# Mutating an antibody Fv against Babesia TRM112

The target is the multifunctional methyltransferase subunit TRM112 from Babesia, and the binder is an antibody Fv.

Target sequence: MRLITHNLIMCNTDKCVGGYPLRISLSIEDNACKTEPQVLNPQFIRKIIKRMDYPVLVEAAKSIGLQLPSTYSEEDLEDEKFIAHIHHCILEFHVLEATMQCPKCDRVYKVSKGIPNMLHVESVD

Starting Fv: VH: EVQLVQSGAEVKKPGASVKVSCKASGYGFTDWILHWVRQAPGQGLEWMGRIVPLSGLTNYAQKFQGRVTMTRDTSISTAYMELSRLRSDDTAVYYCARGNFGYWGQGTLVTVSS VL: QSVLTQPPSVSEAPRQRVTISCSGSSSLMGKSDVHWYQQLPGKAPKLLIYYDNKRPAGVSDRFSGSKSGTSASLAISGLQSEDEADYYCAAPDDELQSLVFGGGTKLTVL

Predicted complex (target, then binder):
């Protein structure tokens, strides 16, 4: 799971009202994450970061051992180092084994082999 | 039907430990966080901590840090709360609760008497 | 720790309507996350209202919840003797990653 994907997903439990963001806890196993190089497209990064929830991205990055500035300015969008770092965090770093917790209902989701299991469990009422 | 069934009442002396169990049924045990809450006689609800049954990861209220241990056995869908070095003011009903406290166990009375 | 404030007790006649208030800081109350619990004498708490105003299956429509600003309310209409209980509000504290309970309100039906 990449952080660009994490930024878009939210709790889908029937009794939950918009649980977001899901809180990531990496597995302690050696294969919990990996980095895969991707071709940097600076224009795409500048465009997508404006569409992302940046505070959520900062907290997600922290939870997986990455660091981002708490805010950014228009000048940062012209900084090649900042753009490359965002590219690394959202597209190159992969969460392979983790749990994710809904902050509203405490539903637990598993990330396994890089795939978040968002399967809806049948509602019981 | 979601059910949380707790172990029976216990009487303990000061300085002892108590271990309360909570058996879950009617849902995927590892799909939800489990909380522990206590209620002293005539008092309100006091959150003690929580466990993520899938990973075993715990988070304890600062008041209980160093005295409480929360565990689980996923093969029997059961969570445990152990409180050590008991004092008379630990006399309470102890509850397990699922998720955002939508489902509660029946409670376990722990009496600590000299 | 963040505090949710409830009146210690309320009372009202049978078949009337009562409201129970719950107030807290804007950081604690600023989201749609207030829950209400009924605790009958000698029983475990039971979820009555979740996310400010939603009722679980099996809870009578005599119970309703609302929130405005930093104050939430539980309303009970058509009061019955079996409504005598303690009522708790609760809200999540994001910094503690835990639920905070109010002190509780004892309802007496006169």
């Amino acid at each position: 799971m990449r952080l660009i994907t994490h930024n878009l997903i939210m709790c889908n439990t029937d009794k939950c009202v918009g649980g977001y963001p899901l809180r990531i806890s990496l597995s302690i196993e050696d294969n919990a994450c990996k980095t895969e190089p991707q071709v940097l497209n600076p224009q795409f990064i500048r465009k997508i970061i404006k569409r992302m929830d940046y505070p959520v991205l900062v907290e997600a990055a922290k939870s997986i051992g990455l660091q981002l500035p708490s805010t950014y300015s228009e000048e940062d969008l012209e900084d090649e180092k900042f753009i490359a770092h965002i590219h690394h965090c959202i597209l190159e770093f992969h969460v392979l084994e983790a749990t994710m917790q809904c902050p509203k209902c405490d539903r637990v989701y598993k990330v396994s082999k890089g795939i978040p299991n968002m399967l809806h469990v049948e509602s019981v009422d | 039907e979601v059910q949380l069934v707790q172990s029976g009442a216990e009487v303990k002396k000061p300085g002892a430990s108590v271990k309360v169990s909570c058996k879950a049924s009617g849902y995927g045990f590892t799909d939800w966080i489990l909380h522990w809450v206590r209620q002293a006689p005539g008092q309100g609800l006091e959150w003690m901590g929580r466990i993520v049954p899938l990973s075993g990861l715990t988070n304890y209220a600062q008041k209980f840090q160093g005295r409480v241990t929360m565990t689980r056995d996923t093969s029997i869908s059961t969570a445990y709360m152990e409180l050590s070095r008991l004092r008379s003011d630990d006399t309470a009903v102890y509850y397990c609760a699922r998720g955002n406290f939508g489902y509660w166990g029946q409670g376990t009375l722990v009496t600590v008497s000299s | 720790q963040s505090v949710l404030t409830q009146p210690p007790s309320v009372s009202e006649a049978p078949r009337q309507r009562v409201t129970i208030s719950c107030s807290g800081s804007s950081s604690l109350m600023g989201k749609s996350d207030v829950h209400w619990y009924q605790q009958l004498p000698g029983k475990a708490p039971k979820l009555l209202i979740y996310y400010d105003n939603k009722r679980p299956a099996g809870v009578s429509d005599r119970f309703s919840g609302s929130k405005s600003g930093t104050s939430a309310s539980l309303a009970i209409s058509g009061l019955q003797s079996e409504d005598e209980a303690d009522y708790y509000c609760a809200a999540p504290d994001d910094e503690l990653q835990s639920l905070v309970f109010g002190g509780g309100t004892k309802l007496t039906v006169l």

The site centers on the target's loop and strand from Gln101 to Lys110, flanked by Thr13 to Val17, Arg23, Thr99 and the C-terminal tail. Numbering is sequential along each chain. Binder residues are marked VH or VL, and unmarked residues belong to the target. All structures and binding outcomes here are computer predictions, not measurements.

## VH Leu54Ile and VL Tyr51Glu

In CDR-H2, VH Leu54 rests against Thr99, Val108 and Lys110. In CDR-L2, VL Tyr51 covers Cys16, Val17 and Lys104 and hydrogen-bonds to the Lys104 backbone. If this pair is tested, it should come out behind the starting design, which remains the working design. The model cannot place the variant reliably. Trading a ring for a charge beside Cys16 and Val17 may be costly, but neither mutation is isolated.

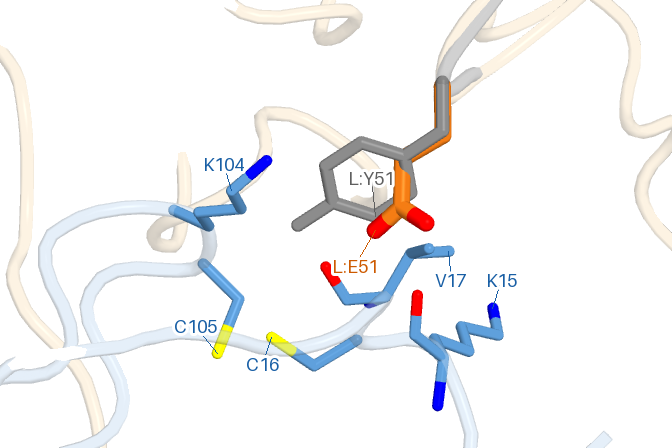
VL Tyr51Glu laid onto the earlier pose near Cys16, Val17 and Lys104, with the old side chain gray, the new one orange and target residues blue. These views use one predicted model apiece and draw its polar contacts as dashes; a bond that most other predictions lack is treated as absent in the text.

## VH Asn100Val

VH Asn100, in CDR-H3, only grazes Cys105 and Asp106. With valine here, affinity will probably increase by a large margin, and this becomes the working design. The valine just brushes Lys104 and Cys105, so contacts don't explain the size of the gain. Perhaps a nonpolar side chain suits the cysteine's surroundings or steadies the loop.

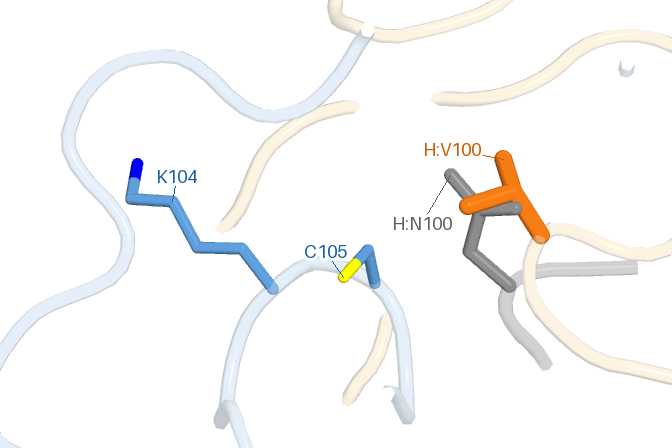
VH Asn100Val beside Lys104 and Cys105.

## VH Thr30Tyr

VH Thr30, in CDR-H1, makes glancing contact with Val108. As a result of this mutation, predicted affinity is lost. The tyrosine gets no better hold on Val108. Elsewhere, VL Asp94 gains contact with Pro103 while VL Tyr51 loses its hold on Lys104, hydrogen bond included, so the cost may be indirect.

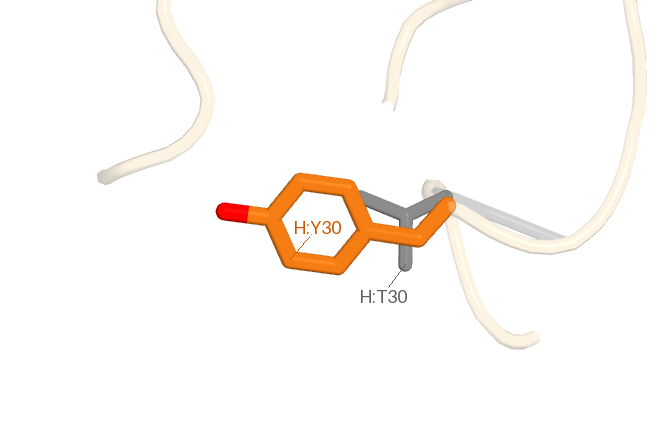
VH Thr30Tyr, with no target residue close enough to draw.

## VH Leu54Ile and VL Tyr50Trp

VH Leu54 spans Thr99, Val108 and Lys110, while the framework residue VL Tyr50 skims Lys15. For this variant, modelled affinity holds steady, and the pair is not kept. The isoleucine gives up Val108, the tryptophan settles against Lys15, and VL Tyr51 loses Cys16. Gains and losses may cancel. The result also casts suspicion on VL Tyr51Glu in the first design.

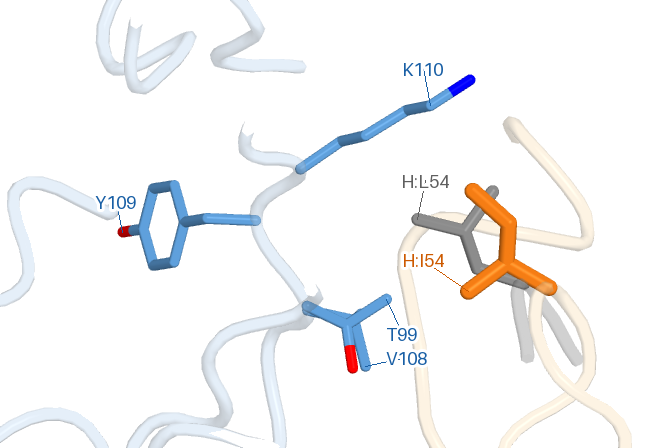
VH Leu54Ile among Thr99, Val108, Tyr109 and Lys110.

## VL Tyr51Arg

In the working design, VL Tyr51 lies against Cys16 and Lys104, bonding to the latter's backbone. The model estimates that arginine leaves binding about the same, so tyrosine stays. The arginine retains only Cys16, while VL Asp94 picks up Pro103. The tyrosine's hydrogen bond appears dispensable, and arginine's long stem may partly replace the ring.

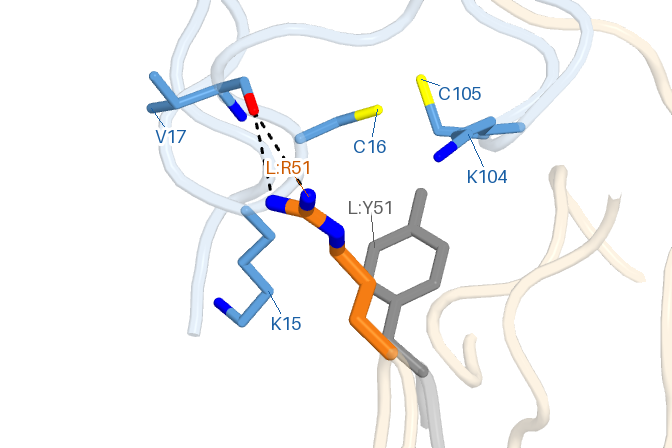
VL Tyr51Arg near Lys15, Cys16, Val17 and Lys104.

## VH Leu54Val

This mutation shortens the side chain that bridges Thr99, Val108 and Lys110. If tested, it should fall behind the working design. Valine reaches only Thr99, whereas isoleucine also keeps Lys110, so the position probably needs enough length to cover both strands.

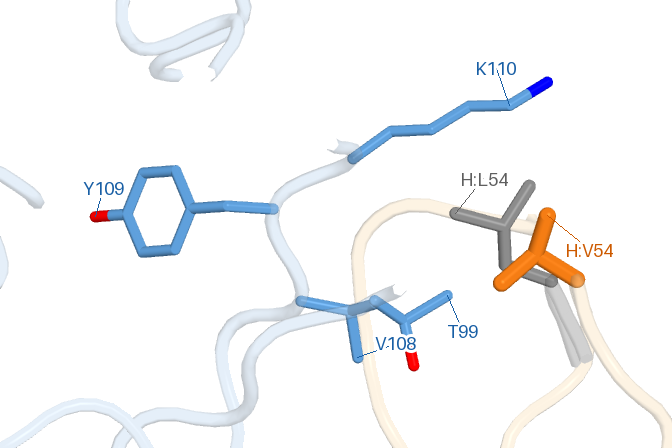
VH Leu54Val with Thr99, Val108 and Lys110.

## VH Val52Met

VH Val52, in CDR-H2, sits against Val108. With methionine in its place, affinity will probably decrease. The new side chain touches Thr99 and Gln101 as well as Val108, but the pose shifts. Its extra length likely pushes the Fv out of a better fit.

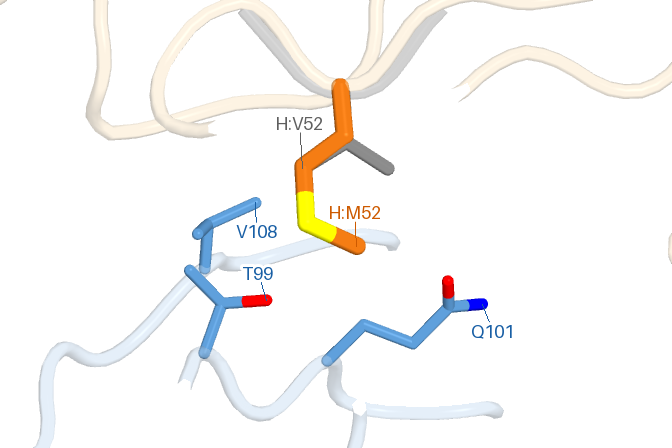
VH Val52Met facing Thr99, Gln101 and Val108.

## VL Pro56Ala and VL Asp94Asn

VL Pro56, in CDR-L2, brushes Asp125. VL Asp94, in CDR-L3, holds Arg23 through a salt bridge and a backbone hydrogen bond. Predicted affinity is neither gained nor lost with these mutations, and neither is kept. The alanine has no lasting target contact, and the asparagine retains the hydrogen bond without the salt bridge. That charge pair seems to add little, perhaps because water competes for it.

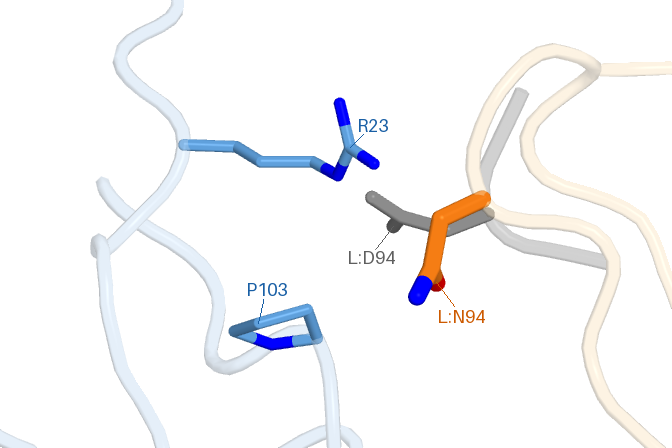
VL Asp94Asn next to Arg23 and Pro103.

## VH Val52Ile and VL Pro56Ala

The original residues contact Val108 and, faintly, Asp125, respectively. For this variant, computed affinity holds steady, so the working design stands. The isoleucine adds Gln101 to its Val108 contact, and the alanine again sits clear of the target. VH position 52 apparently accommodates a compact, branched side chain more easily than methionine.

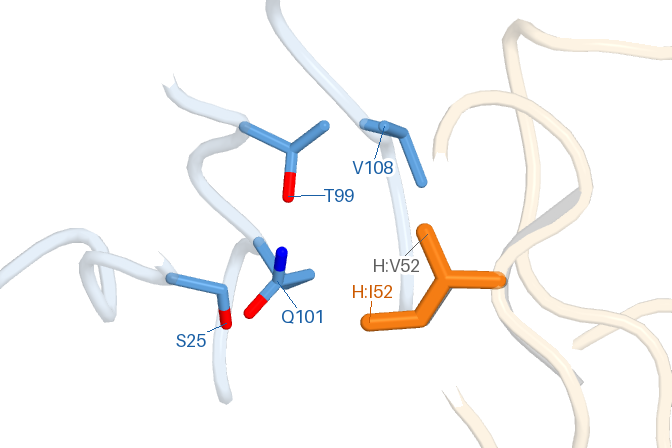
VH Val52Ile near Thr99, Gln101 and Val108.

## VH Tyr103His

VH Tyr103, in CDR-H3, leans on the terminal Asp125. The model estimates no real change in binding with histidine, which is not adopted. It hydrogen-bonds to the Val124 backbone instead, plausibly swapping one modest tail contact for another.

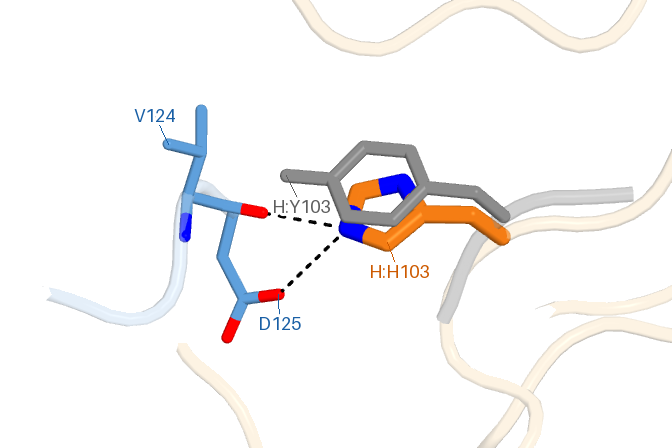
VH Tyr103His by Val124 and Asp125.

## VH Asp31Trp

VH Asp31, in CDR-H1, forms a backbone-to-backbone hydrogen bond with Val108. If tryptophan is tested here, it should come out far behind the working design. The bond survives and the ring adds contact with Val121, so the contacts don't account for the drop. Bulk may be unwelcome, or the lost negative charge may have complemented nearby Arg107.

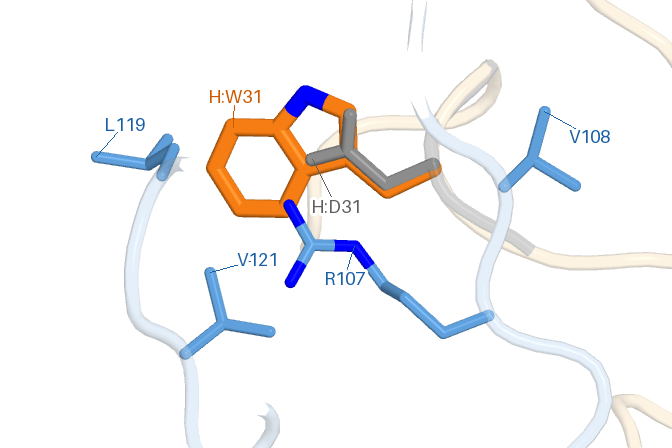
VH Asp31Trp near Arg107, Val108, Leu119 and Val121.

## VH Thr30Trp and VH Asp31Ile

VH Thr30 grazes Val108, and VH Asp31 pairs with its backbone. With both replaced, affinity will probably decrease sharply. The tryptophan still only skims Val108, while the isoleucine keeps the backbone bond and meets Arg107 and Val121. VH Trp32 and VH Phe101 also gain Ser123. Neither mutation is isolated, but larger, more hydrophobic residues have now fared poorly at both positions, even when they add contacts.

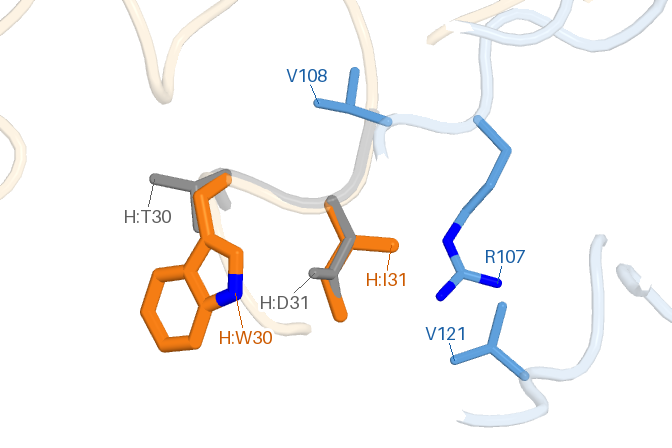
VH Asp31Ile and VH Thr30Trp with Arg107, Val108 and Val121.

## VL Gln97Trp

VL Gln97, in CDR-L3, lies along Arg23. As a result of this mutation, a great deal of predicted affinity is lost. No trustworthy pose emerges, so the cause is uncertain. Tryptophan often stacks well on arginine, but it may be too bulky for this spot.

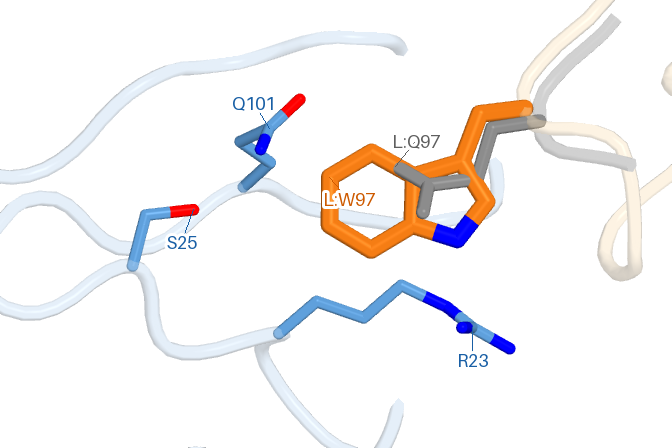
VL Gln97Trp near Arg23, Ser25 and Gln101.

## VH Phe101Asn and VL Tyr51Phe

VH Phe101, in CDR-H3, has no consistent target contact. VL Tyr51 touches Cys16 and Lys104 and bonds to the Lys104 backbone. For this variant, predicted affinity improves, and both mutations enter the working design.

The asparagine rests against Ser123 and hydrogen-bonds to its backbone, while VH Trp32 gains Val121, Glu122 and Ser123. The new phenylalanine lacks the hydroxyl but covers Cys16, Val17, Lys104 and Cys105. Better engagement of the tail, a snugger nonpolar fit, or both could be responsible.

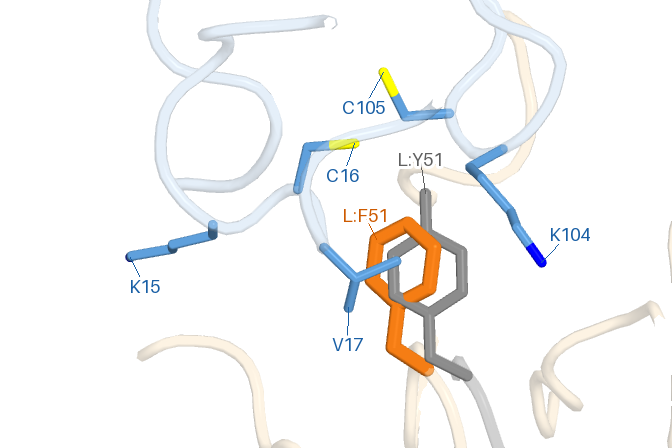
VL Tyr51Phe among Cys16, Val17, Lys104 and Cys105.

## VH Ser55Asn

VH Ser55, in CDR-H2, only just reaches Thr99. The model estimates that asparagine boosts binding, and it joins the working design. It both nestles against Thr99 and hydrogen-bonds to it, so the slightly longer polar side chain probably closes a gap that serine leaves.

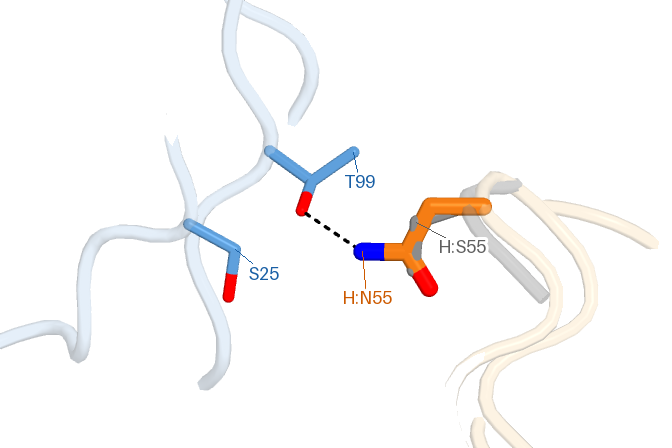
VH Ser55Asn beside Ser25 and Thr99.

## VL Ser32Asn

VL Ser32, in CDR-L1, lightly touches Lys104. If asparagine is tested here, it should come out level with the working design, so serine stays. The contact remains marginal, although VH Tyr103 gains a hydrogen bond to Asp125 elsewhere. The amide seems to find no partner of its own.

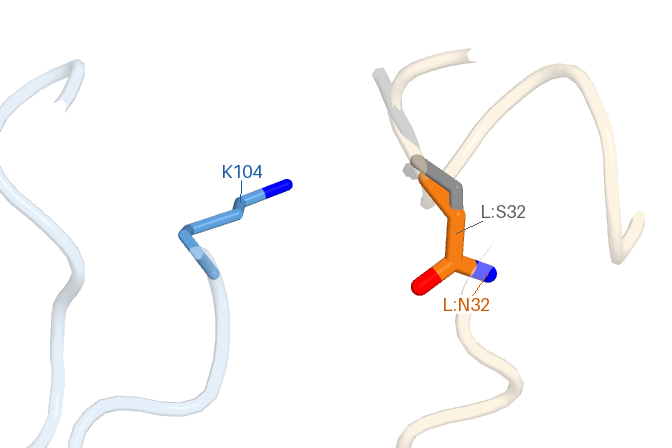
VL Ser32Asn next to Lys104.

## VH Tyr103Val

VH Tyr103 now hydrogen-bonds to the Asp125 backbone. With valine here, affinity will probably stay put, and the mutation is not kept. Valine makes no stable contact with the target. Together with the histidine result, this suggests that gripping the very end of the tail contributes little.

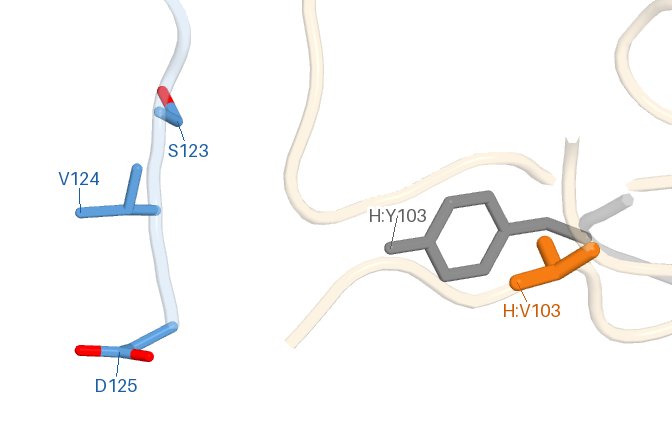
VH Tyr103Val near Ser123, Val124 and Asp125.

## The resulting design

The best design carries VH Ser55Asn, VH Asn100Val, VH Phe101Asn and VL Tyr51Phe. It is predicted to bind far better than the start, with moderate confidence in the modelled interface.

Final Fv: VH: EVQLVQSGAEVKKPGASVKVSCKASGYGFTDWILHWVRQAPGQGLEWMGRIVPLNGLTNYAQKFQGRVTMTRDTSISTAYMELSRLRSDDTAVYYCARGVNGYWGQGTLVTVSS VL: QSVLTQPPSVSEAPRQRVTISCSGSSSLMGKSDVHWYQQLPGKAPKLLIYFDNKRPAGVSDRFSGSKSGTSASLAISGLQSEDEADYYCAAPDDELQSLVFGGGTKLTVL

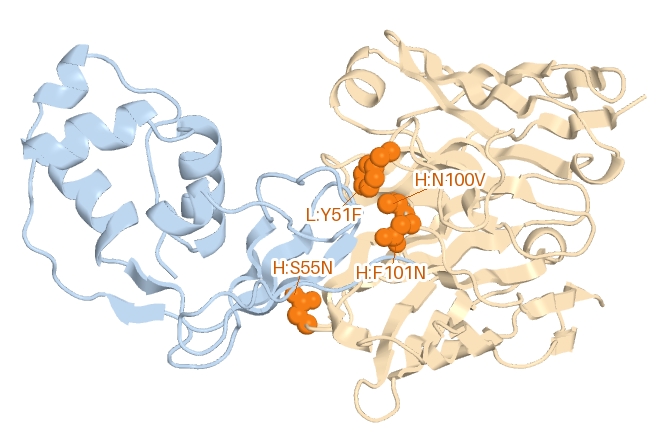
The final complex, with the target pale blue, the binder pale orange and the mutated side chains as orange spheres.

## What this target wants from a binder

The predictions favor an interface built along the target's Asp106 to Val108 strand. VH Asp31 and VH Ile33 pair with its backbone, VH His35 hydrogen-bonds to Asp106, and VH Trp32 spreads from Thr13 and Cys105 to the tail. Of these, only VH Asp31 is varied, and aspartate is preferred.

Around Thr99, Val108 and Lys110, they favor a compact branched residue at VH 52, leucine's reach at VH 54 and a hydrogen-bonding asparagine at VH 55. Beside Cys105, valine at VH 100 gives the largest predicted gain. Phenylalanine at VL 51 and asparagine at VH 101 are supported only as a pair, and the latter's Ser123 contact does not persist in the final model. VL Asp33 supplies a salt bridge to Lys104, while VL Gln97 lies along Arg23 and bonds to Gln101.

The predictions disfavor bulky hydrophobic residues at VH 30 and 31, methionine at VH 52, valine at VH 54, tryptophan at VL 97 and, less certainly, glutamate at VL 51. VH 103, VL 32, VL 56 and the charge at VL 94 appear forgiving. Extra contacts alone are a poor guide on this surface, since several designs add them and still lose predicted affinity.